# Nanobody mutations against a Haloarcula colicin D immunity domain protein

The target is a colicin D immunity protein domain-containing protein from Haloarcula, and the sequence here may be one domain of it.

Target sequence: MKAVQRANKYLDLIRSYTDGEIEASEFMHTYLTEFKEDYHDVAPDEPYEVLEPLFFACDVYCDDPELRGKHDIGKRQFFKEAAYARRRLEEMLNEMEESGSNE

Starting nanobody (VHH): EVQLVESGGGLVQPGGSLRLSCAASGFIFFLYAMSWVRQAPGKGLEWVAVISANGIPADYVDSVKGRFTISRDNAKKSLYLQMNSLRAEDTAVYYCARISGNFHSRRLSFDVRGQGTLVTVSS

Co-folded model of the target and the binder:
């Protein structure tokens, strides 16, 4: 089973971005690559619903305002999407720990 | 196995229209931005159009803007290219391509393409 491992992996990655350790473009590329690899032939699991909105934000993220169209996402909005996903993952992992193994 | 199968090519006169289709299988289609690329006889690959994973936005090479429309149906795992006002220079093998990055990736940065479908625009 990989749901908890997967949730922790994405939480660590999202935290590295929201805490300023990596840039938005590096985070976007890594997130897209990991998400596609994780779900390319596997049915959605518990973290998927939290991760999917951020995936679609990554898909249209563009930090060049000359290339960015009306439906694209710039740095400010992208950070908000990442921060929201971070909070939802933290809540999910707390629930899994409480219902799974305590001690 | 990842598969992209193009169809809808053929012989058409200048000014005519064709609709290309691409059936995708072996991967979760809606996770990928998708593209059409083409190769004219004796030439290299040229990017034609790209569409985001969820279908909006889309972008095109300048020479086809206003004439071609890329679209996708994620429920049917299908990509389309509506080609109107065709010109002789549109003659090429057209390939459906899966983008390895996102919608804004470099134009020929794809990891999978199909076998192609031939479009010939000739009098």
């Amino acid at each position: 089973m990989k749901a908890v491992q997967r949730a922790n992996k994405y939480l660590d990655l999202i935290r590295s971005y929201t805490d300023g350790e990596i840039e938005a473009s590096e985070f976007m590329h890594t997130y897209l690559t990991e998400f596609k690899e994780d779900y390319h032939d596997v049915a959605p699991d518990e973290p998927y619903e939290v991760l999917e909105p951020l995936f679609f934000a990554c898909d249209v993220y563009c930090d060049d305002p000359e290339l960015r169209g009306k439906h694209d996402i710039g740095k400010r909005q992208f950070f908000k999407e990442a921060a929201y996903a971070r909070r939802r993952l933290e809540e999910m992992l707390n629930e899994m720990e409480e219902s799974g193994s305590n001690e | 196995e990842v598969q992209l199968v193009e169809s809808g090519g053929g012989l058409v006169q200048p000014g005519g229209s064709l609709r290309l289709s691409c059936a995708a299988s072996g991967f979760i289609f809606f996770l990928y931005a998708m593209s059409w690329v083409r190769q004219a006889p004796g030439k290299g690959l040229e990017w034609v159009a790209v569409i985001s994973a969820n279908g909006i936005p889309a972008d095109y090479v300048d020479s086809v803007k206003g004439r071609f429309t890329i679209s996708r149906d994620n429920a049917k795992k299908s990509l389309y290219l509506q080609m109107n006002s065709l010109r002789a220079e549109d003659t090429a093998v057209y390939y459906c391509a899966r983008i390895s990055g996102n919608f804004h990736s470099r134009r020929l940065s794809f990891d999978v393409r199909g076998q192609g479908t031939l479009v010939t625009v000739s009098s």

The target's site combines helical residues, including F35, K36, F55, F56 and D59, with loop residues such as H40, C62, H71 and D72. The nanobody reaches it with its three binding loops, CDR1, CDR2 and CDR3. Numbering is sequential along each chain, not an antibody scheme.

All structures and binding changes here are computed predictions, not measurements. Each design mutates the working design, the best one so far.

## Design 1: Y32F and P57E

Q: What happens with Y32F in CDR1 and P57E in CDR2?

A: Computed binding goes down, so the starting nanobody stays. Binder Y32 originally rests against target K36, and binder P57 against target H71. The mutant cannot be placed reliably, leaving it unclear whether the lost hydroxyl or the flexible, acidic replacement for proline matters.

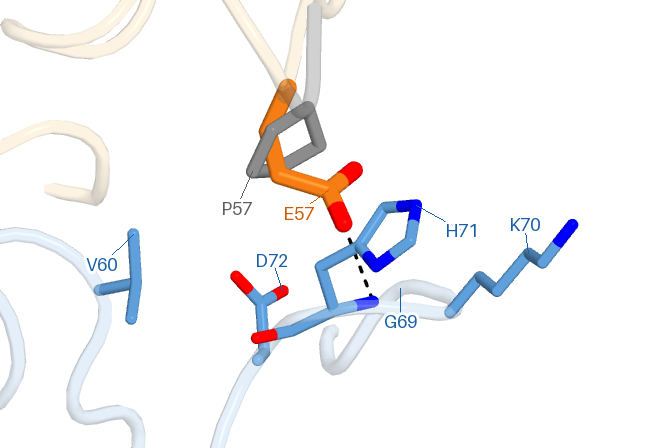
P57E, with the old side chain in gray, the new one in orange, and target residues including V60, H71 and D72 in blue. The close-ups each come from a single predicted structure, whose polar contacts are dashed; only those that persist from model to model count as bonds in the text.

## Design 2: N102R and H104R

Q: How do N102R and H104R, both in CDR3, affect binding?

A: They are predicted to impair it and are dropped. Beforehand, binder N102 hydrogen-bonds to the target backbone at C58, D59 and Y61, while binder H104 bonds to target D72. With no dependable model of the new complex, neither arginine can be singled out.

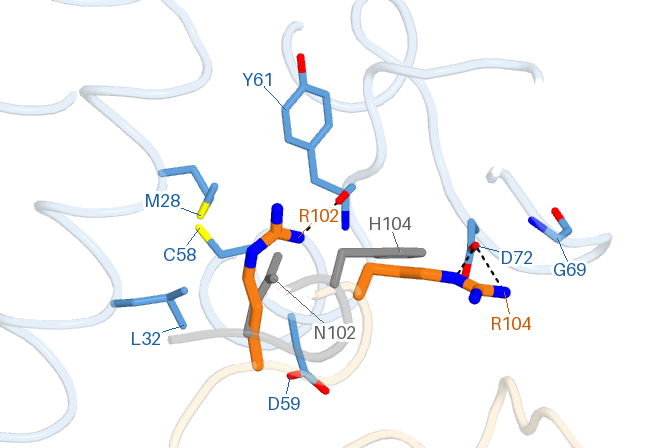
N102R and H104R beside target M28, C58, D59, Y61 and D72.

## Design 3: A53R

Q: What does A53R do in CDR2?

A: This design is expected to be a weaker binder and is set aside. The backbone of binder A53 hydrogen-bonds to target D59. Arginine could complement that acid but may be too large for the space, though the mutant's placement is uncertain.

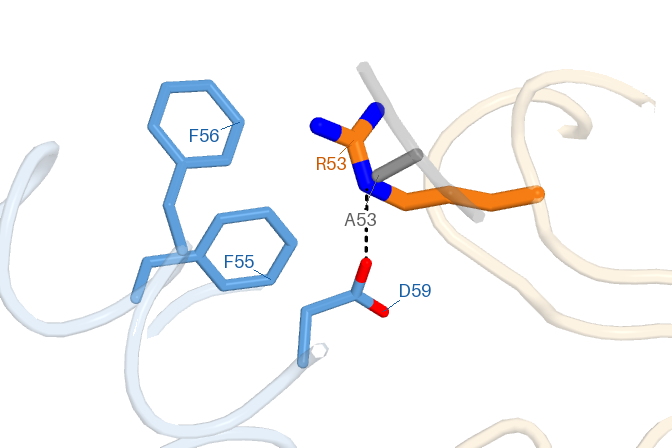
A53R near target F55, F56 and D59.

## Design 4: P57A and H104R

Q: What follows from P57A in CDR2 with H104R in CDR3?

A: Computed binding goes up sharply, and both mutations enter the working design. Binder A57 touches target H71, as proline did. Binder H104 lay against target V60, C62 and D72, hydrogen-bonding to the last. Arginine keeps the C62 contact, forms a salt bridge with D72 and bonds to the backbone of target L67. Binder F103 also gains contact with target D59.

A long, positive side chain plausibly suits this acid-bearing loop, but its effect is not separated from that of P57A.

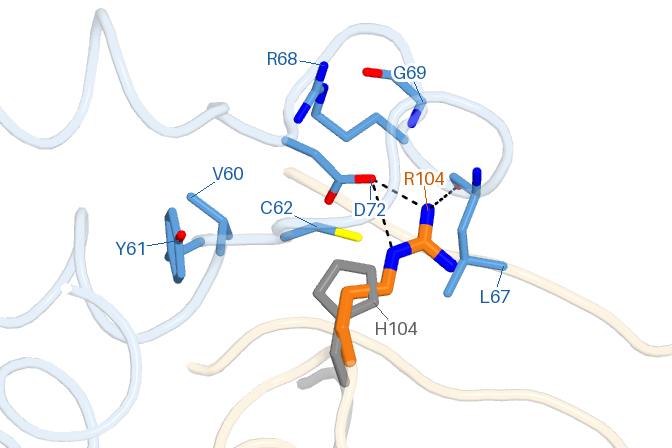
H104R among target V60, C62, L67 and D72.

## Design 5: R104K

Q: How does lysine compare with arginine in the CDR3 mutation R104K?

A: R104K is predicted to impair binding, so arginine stays. Lysine makes the same kinds of contact with target C62, L67 and D72, so these do not explain the drop. Arginine's broad, flat tip may bridge the acid and the backbone with better geometry.

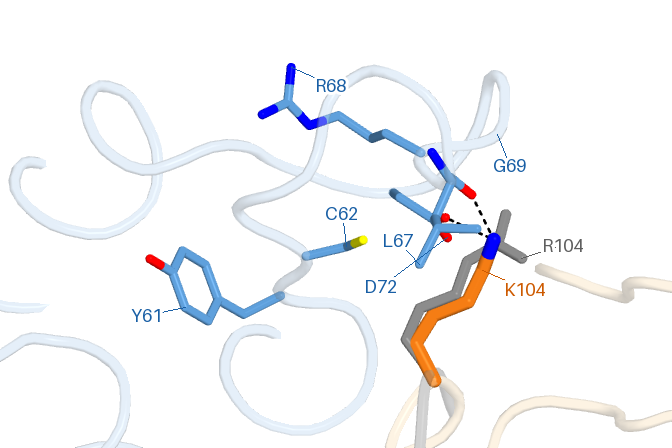
R104K with target C62, L67 and D72.

## Design 6: R107P

Q: What is the effect of R107P, farther along CDR3?

A: It is predicted to improve binding and joins the working design. Neither residue touches the target consistently, so contacts offer no explanation. Proline restricts the backbone and might steady the loop.

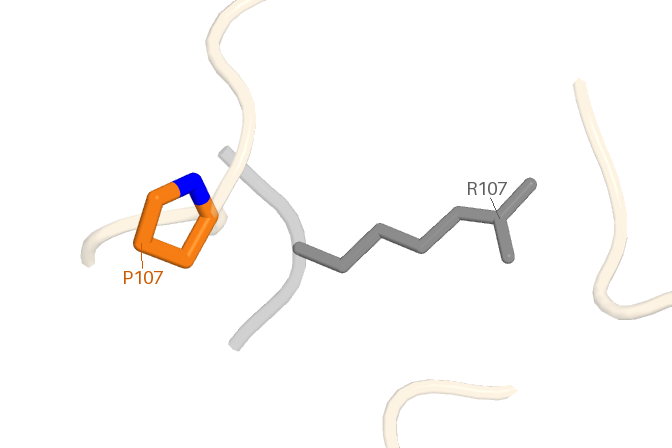
R107P, with no target residue near enough to draw.

## Design 7: L31I and A33R

Q: How does the nanobody fare with L31I and A33R in CDR1?

A: It is expected to be a much weaker binder, and neither mutation is kept. Binder L31 sits against the target's aromatic F35, Y39 and F55, while binder A33 only grazes target D59. Altered branching or added bulk could spoil the fit, but the mutant has no reliable pose to show which.

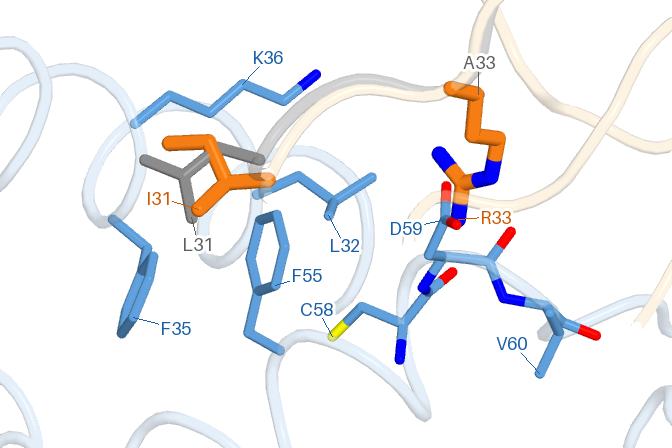
L31I and A33R laid onto the earlier design's pose, near target F35, F55 and D59.

## Design 8: N102G and R104K

Q: What comes of pairing N102G with R104K in CDR3?

A: Computed binding goes down steeply, and the pair is discarded. The mutant's position is uncertain, but glycine lacks the amide that bonds to the target backbone at C58, D59 and Y61. R104K, which alters the partner of target D72, cost less alone in design 5, suggesting that N102G adds to the loss.

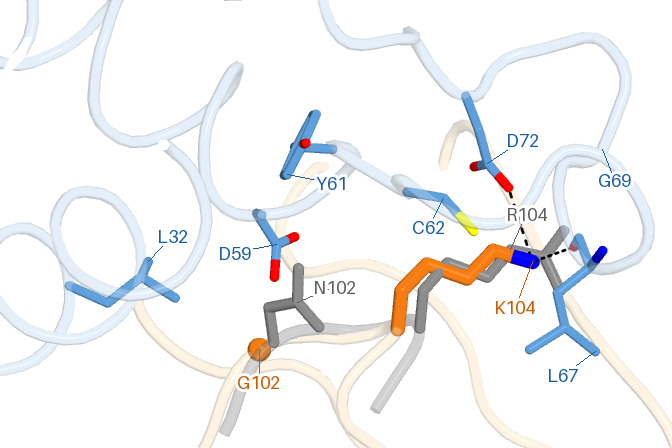
N102G and R104K beside target D59, Y61, L67 and D72.

## Design 9: L31T

Q: Does L31T in CDR1 change binding?

A: It is predicted to impair binding, so leucine remains. Threonine still touches target F35 and F55 but no longer reaches Y39. A shorter, more polar side chain probably covers this aromatic patch less well.

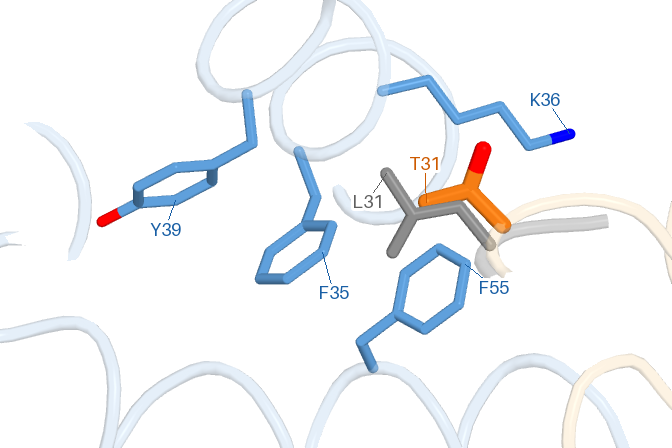
L31T with target F35, K36, Y39 and F55.

## Design 10: L31G and S52K

Q: What results from L31G in CDR1 plus S52K in CDR2?

A: A far weaker binder is expected, and the working design stands. Glycine removes the side chain that meets target F35, Y39 and F55, while lysine adds length where serine just brushes target D59 and V60. Either could hurt, and the new complex is too uncertain to interpret.

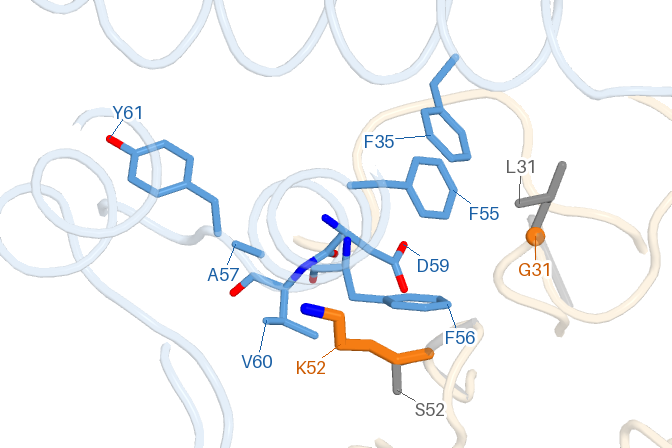
L31G and S52K overlaid on the earlier design's pose, near target F35, F55, D59 and V60.

## Design 11: G101L

Q: What happens when G101L adds a side chain to CDR3?

A: Computed binding goes down greatly, so glycine stays. It lies at the edge of contact with target L32 and K36. Leucine meets target H29, but binder F103 loses packing and a backbone hydrogen bond to target D59. The loop may need glycine's small size or flexibility to sit in place.

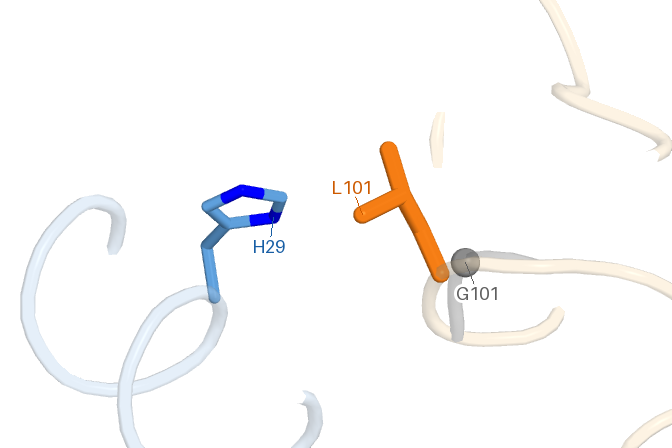
G101L next to target H29.

## Design 12: N102L

Q: How does N102L in CDR3 turn out?

A: It is predicted to impair binding severely and is not kept. Asparagine lies against target M28 and D59 and bonds to the backbone of C58, D59 and Y61. Leucine is similar in size, but its side chain cannot hydrogen-bond. Although the mutant has no trustworthy pose, this points to the amide's importance.

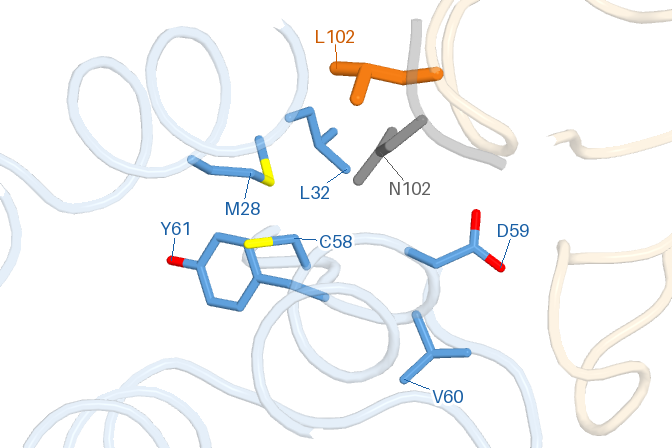
N102L among target M28, C58, D59 and Y61.

## Design 13: L31W and A53N

Q: What do L31W in CDR1 and A53N in CDR2 do together?

A: The design is expected to be a much weaker binder and is dropped. Tryptophan keeps leucine's aromatic partners and adds target K36 and H40. Binder N53 contacts target D59 but lacks alanine's contact with target F56. Binder N54 also leaves F56, and binder N102 and F103 lose their bonds to the backbone of target D59. One or both larger residues may push the loops out of position.

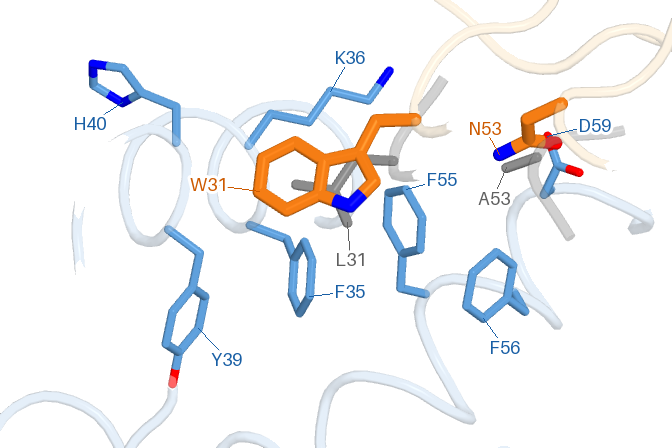
L31W and A53N with target F35, K36, H40, F56 and D59.

## Design 14: F103V

Q: Which way does binding move with F103V in CDR3?

A: Computed binding goes far down, and phenylalanine is retained. Binder F103 presses against target D59 and hydrogen-bonds to it through its own backbone, whereas valine makes no lasting contact. Binder S100 gains a bond to target K36, but binder A53 loses target F56 and binder N102 loses its bond to target D59. Valine's branching near the backbone may reshape the loop.

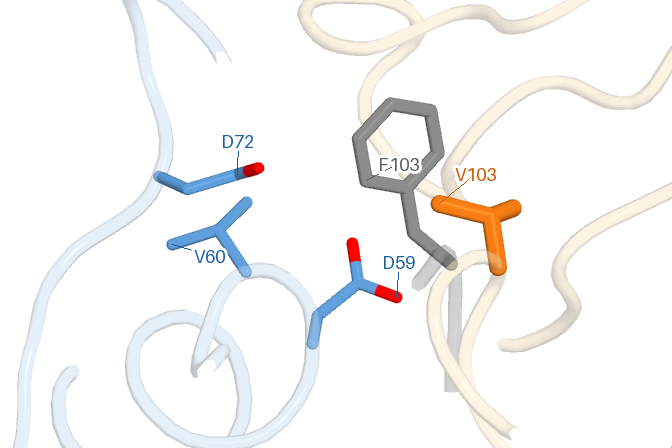
F103V near target D59, V60 and D72.

## Design 15: N54P

Q: What is the outcome of N54P in CDR2?

A: It is predicted to impair binding greatly, so asparagine stays, resting on target F56. Proline might distort the turn beside binder A53, whose backbone bonds to target D59, but the mutant cannot be positioned with confidence.

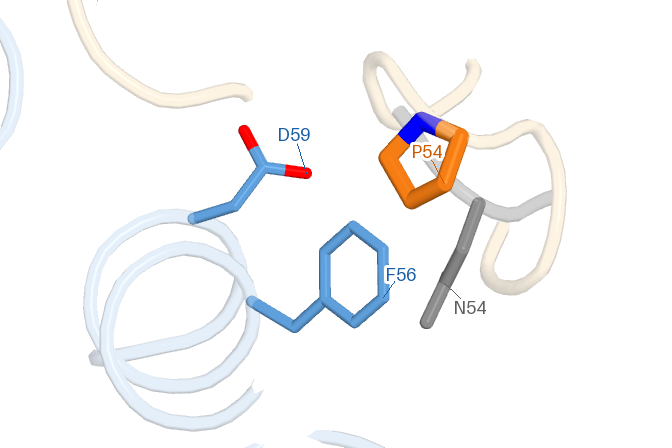
N54P beside target F56 and D59.

## Design 16: S52T

Q: What happens when S52T adds a methyl group in CDR2?

A: A much weaker binder is expected, and serine is kept. Both residues only skim target D59 and V60. Elsewhere, binder F103 gains contact with target D72, but it and binder N102 lose their bonds to the backbone of target D59, and binder A53 leaves target F56. Even this small addition seems to shift both loops.

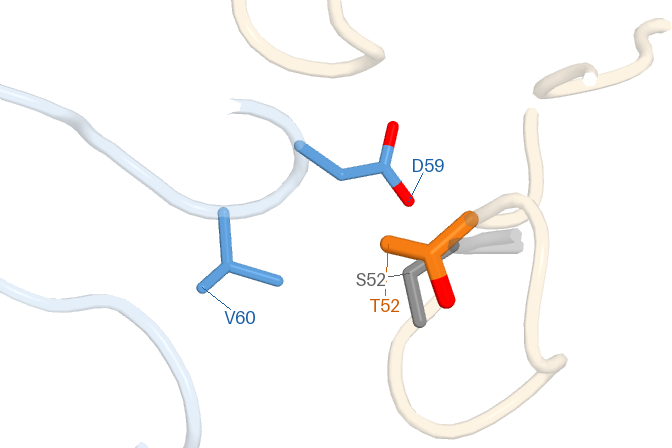
S52T with target D59 and V60.

## Design 17: F103N

Q: How does the CDR3 mutation F103N perform?

A: Computed binding goes down sharply, leaving the working design unchanged. Asparagine bonds to target D59 through its side chain, replacing phenylalanine's packing and backbone bonds. Binder N54 and R104 gain contacts, but binder N102 loses its hold on target D59 and Y61. The new contacts apparently cannot make up for the original arrangement.

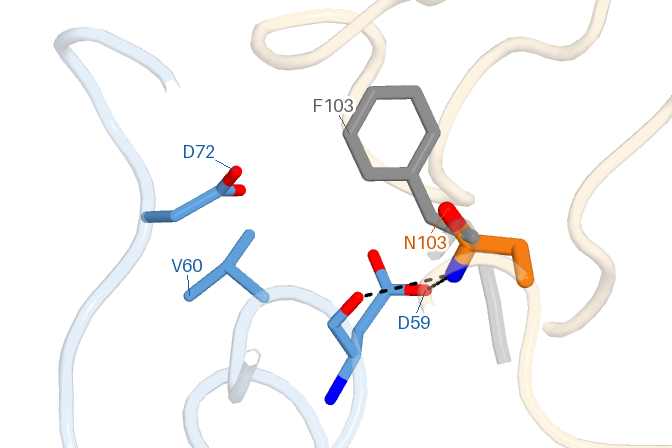
F103N beside target D59, V60 and D72.

## Design 18: A53K and F103H

Q: What about A53K in CDR2 combined with F103H in CDR3?

A: The pair is predicted to impair binding heavily and is rejected. Both original residues bond to target D59 through their backbones, and the alanine also touches target F56. Lysine's length or histidine's polarity could disturb this, but no dependable pose emerges.

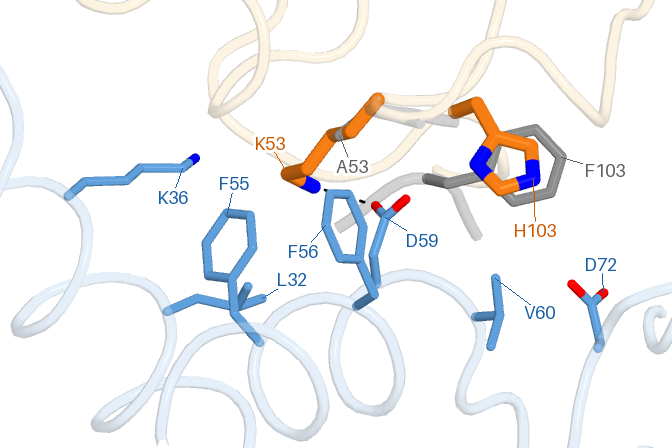
A53K and F103H near target F55, F56, D59 and V60.

## Design 19: I28P

Q: What does I28P do in CDR1?

A: This design is expected to be a stronger binder and becomes the working design. Proline rests against target H40 just as isoleucine does, so that contact does not explain the gain. It may help hold CDR1 in its bound shape.

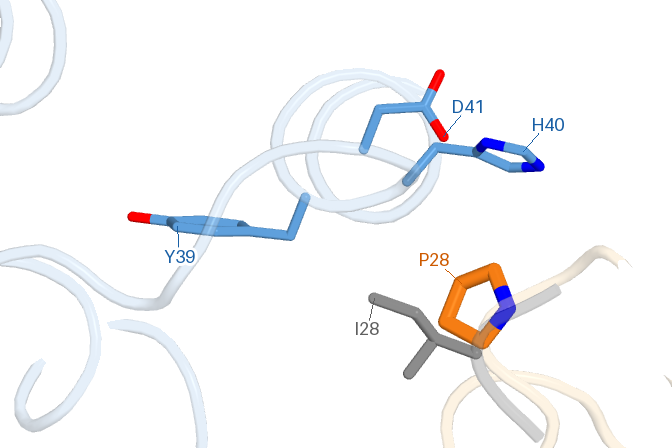
I28P with target Y39, H40 and D41.

## The resulting nanobody

The best design is design 19, carrying I28P, P57A, H104R and R107P. It is expected to be a far stronger binder than the start, and its predicted interface is moderately confident.

Final sequence: EVQLVESGGGLVQPGGSLRLSCAASGFPFFLYAMSWVRQAPGKGLEWVAVISANGIAADYVDSVKGRFTISRDNAKKSLYLQMNSLRAEDTAVYYCARISGNFRSRPLSFDVRGQGTLVTVSS

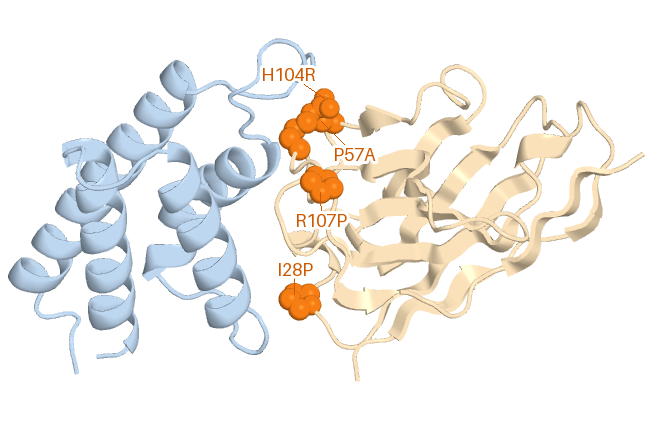
The whole final complex, with the target in pale blue, the binder in pale orange and the side chains that differ from the start as orange spheres.

## What this target wants from a binder

The predictions favor an interface centered on target D59, held by the backbones of binder A53 and F103, with the amide of binder N102 bonding to the target backbone at C58, D59 and Y61. They prefer phenylalanine at binder position 103 and small residues at binder S52, A53 and G101.

Around this center, they favor hydrophobic leucine at binder position 31, against target F35 and F55, and arginine over lysine at binder position 104, reaching target D72 and the L67 backbone. Binder A57 accompanies that arginine, with its own contribution unknown. Proline is favored at binder positions 28 and 107, possibly for loop shape, but not at 54.

The predictions argue against enlarging the small residues, removing the amide of binder N102 or shortening binder L31. They also disfavor gaining new contacts at the expense of the hydrogen bonds around target D59.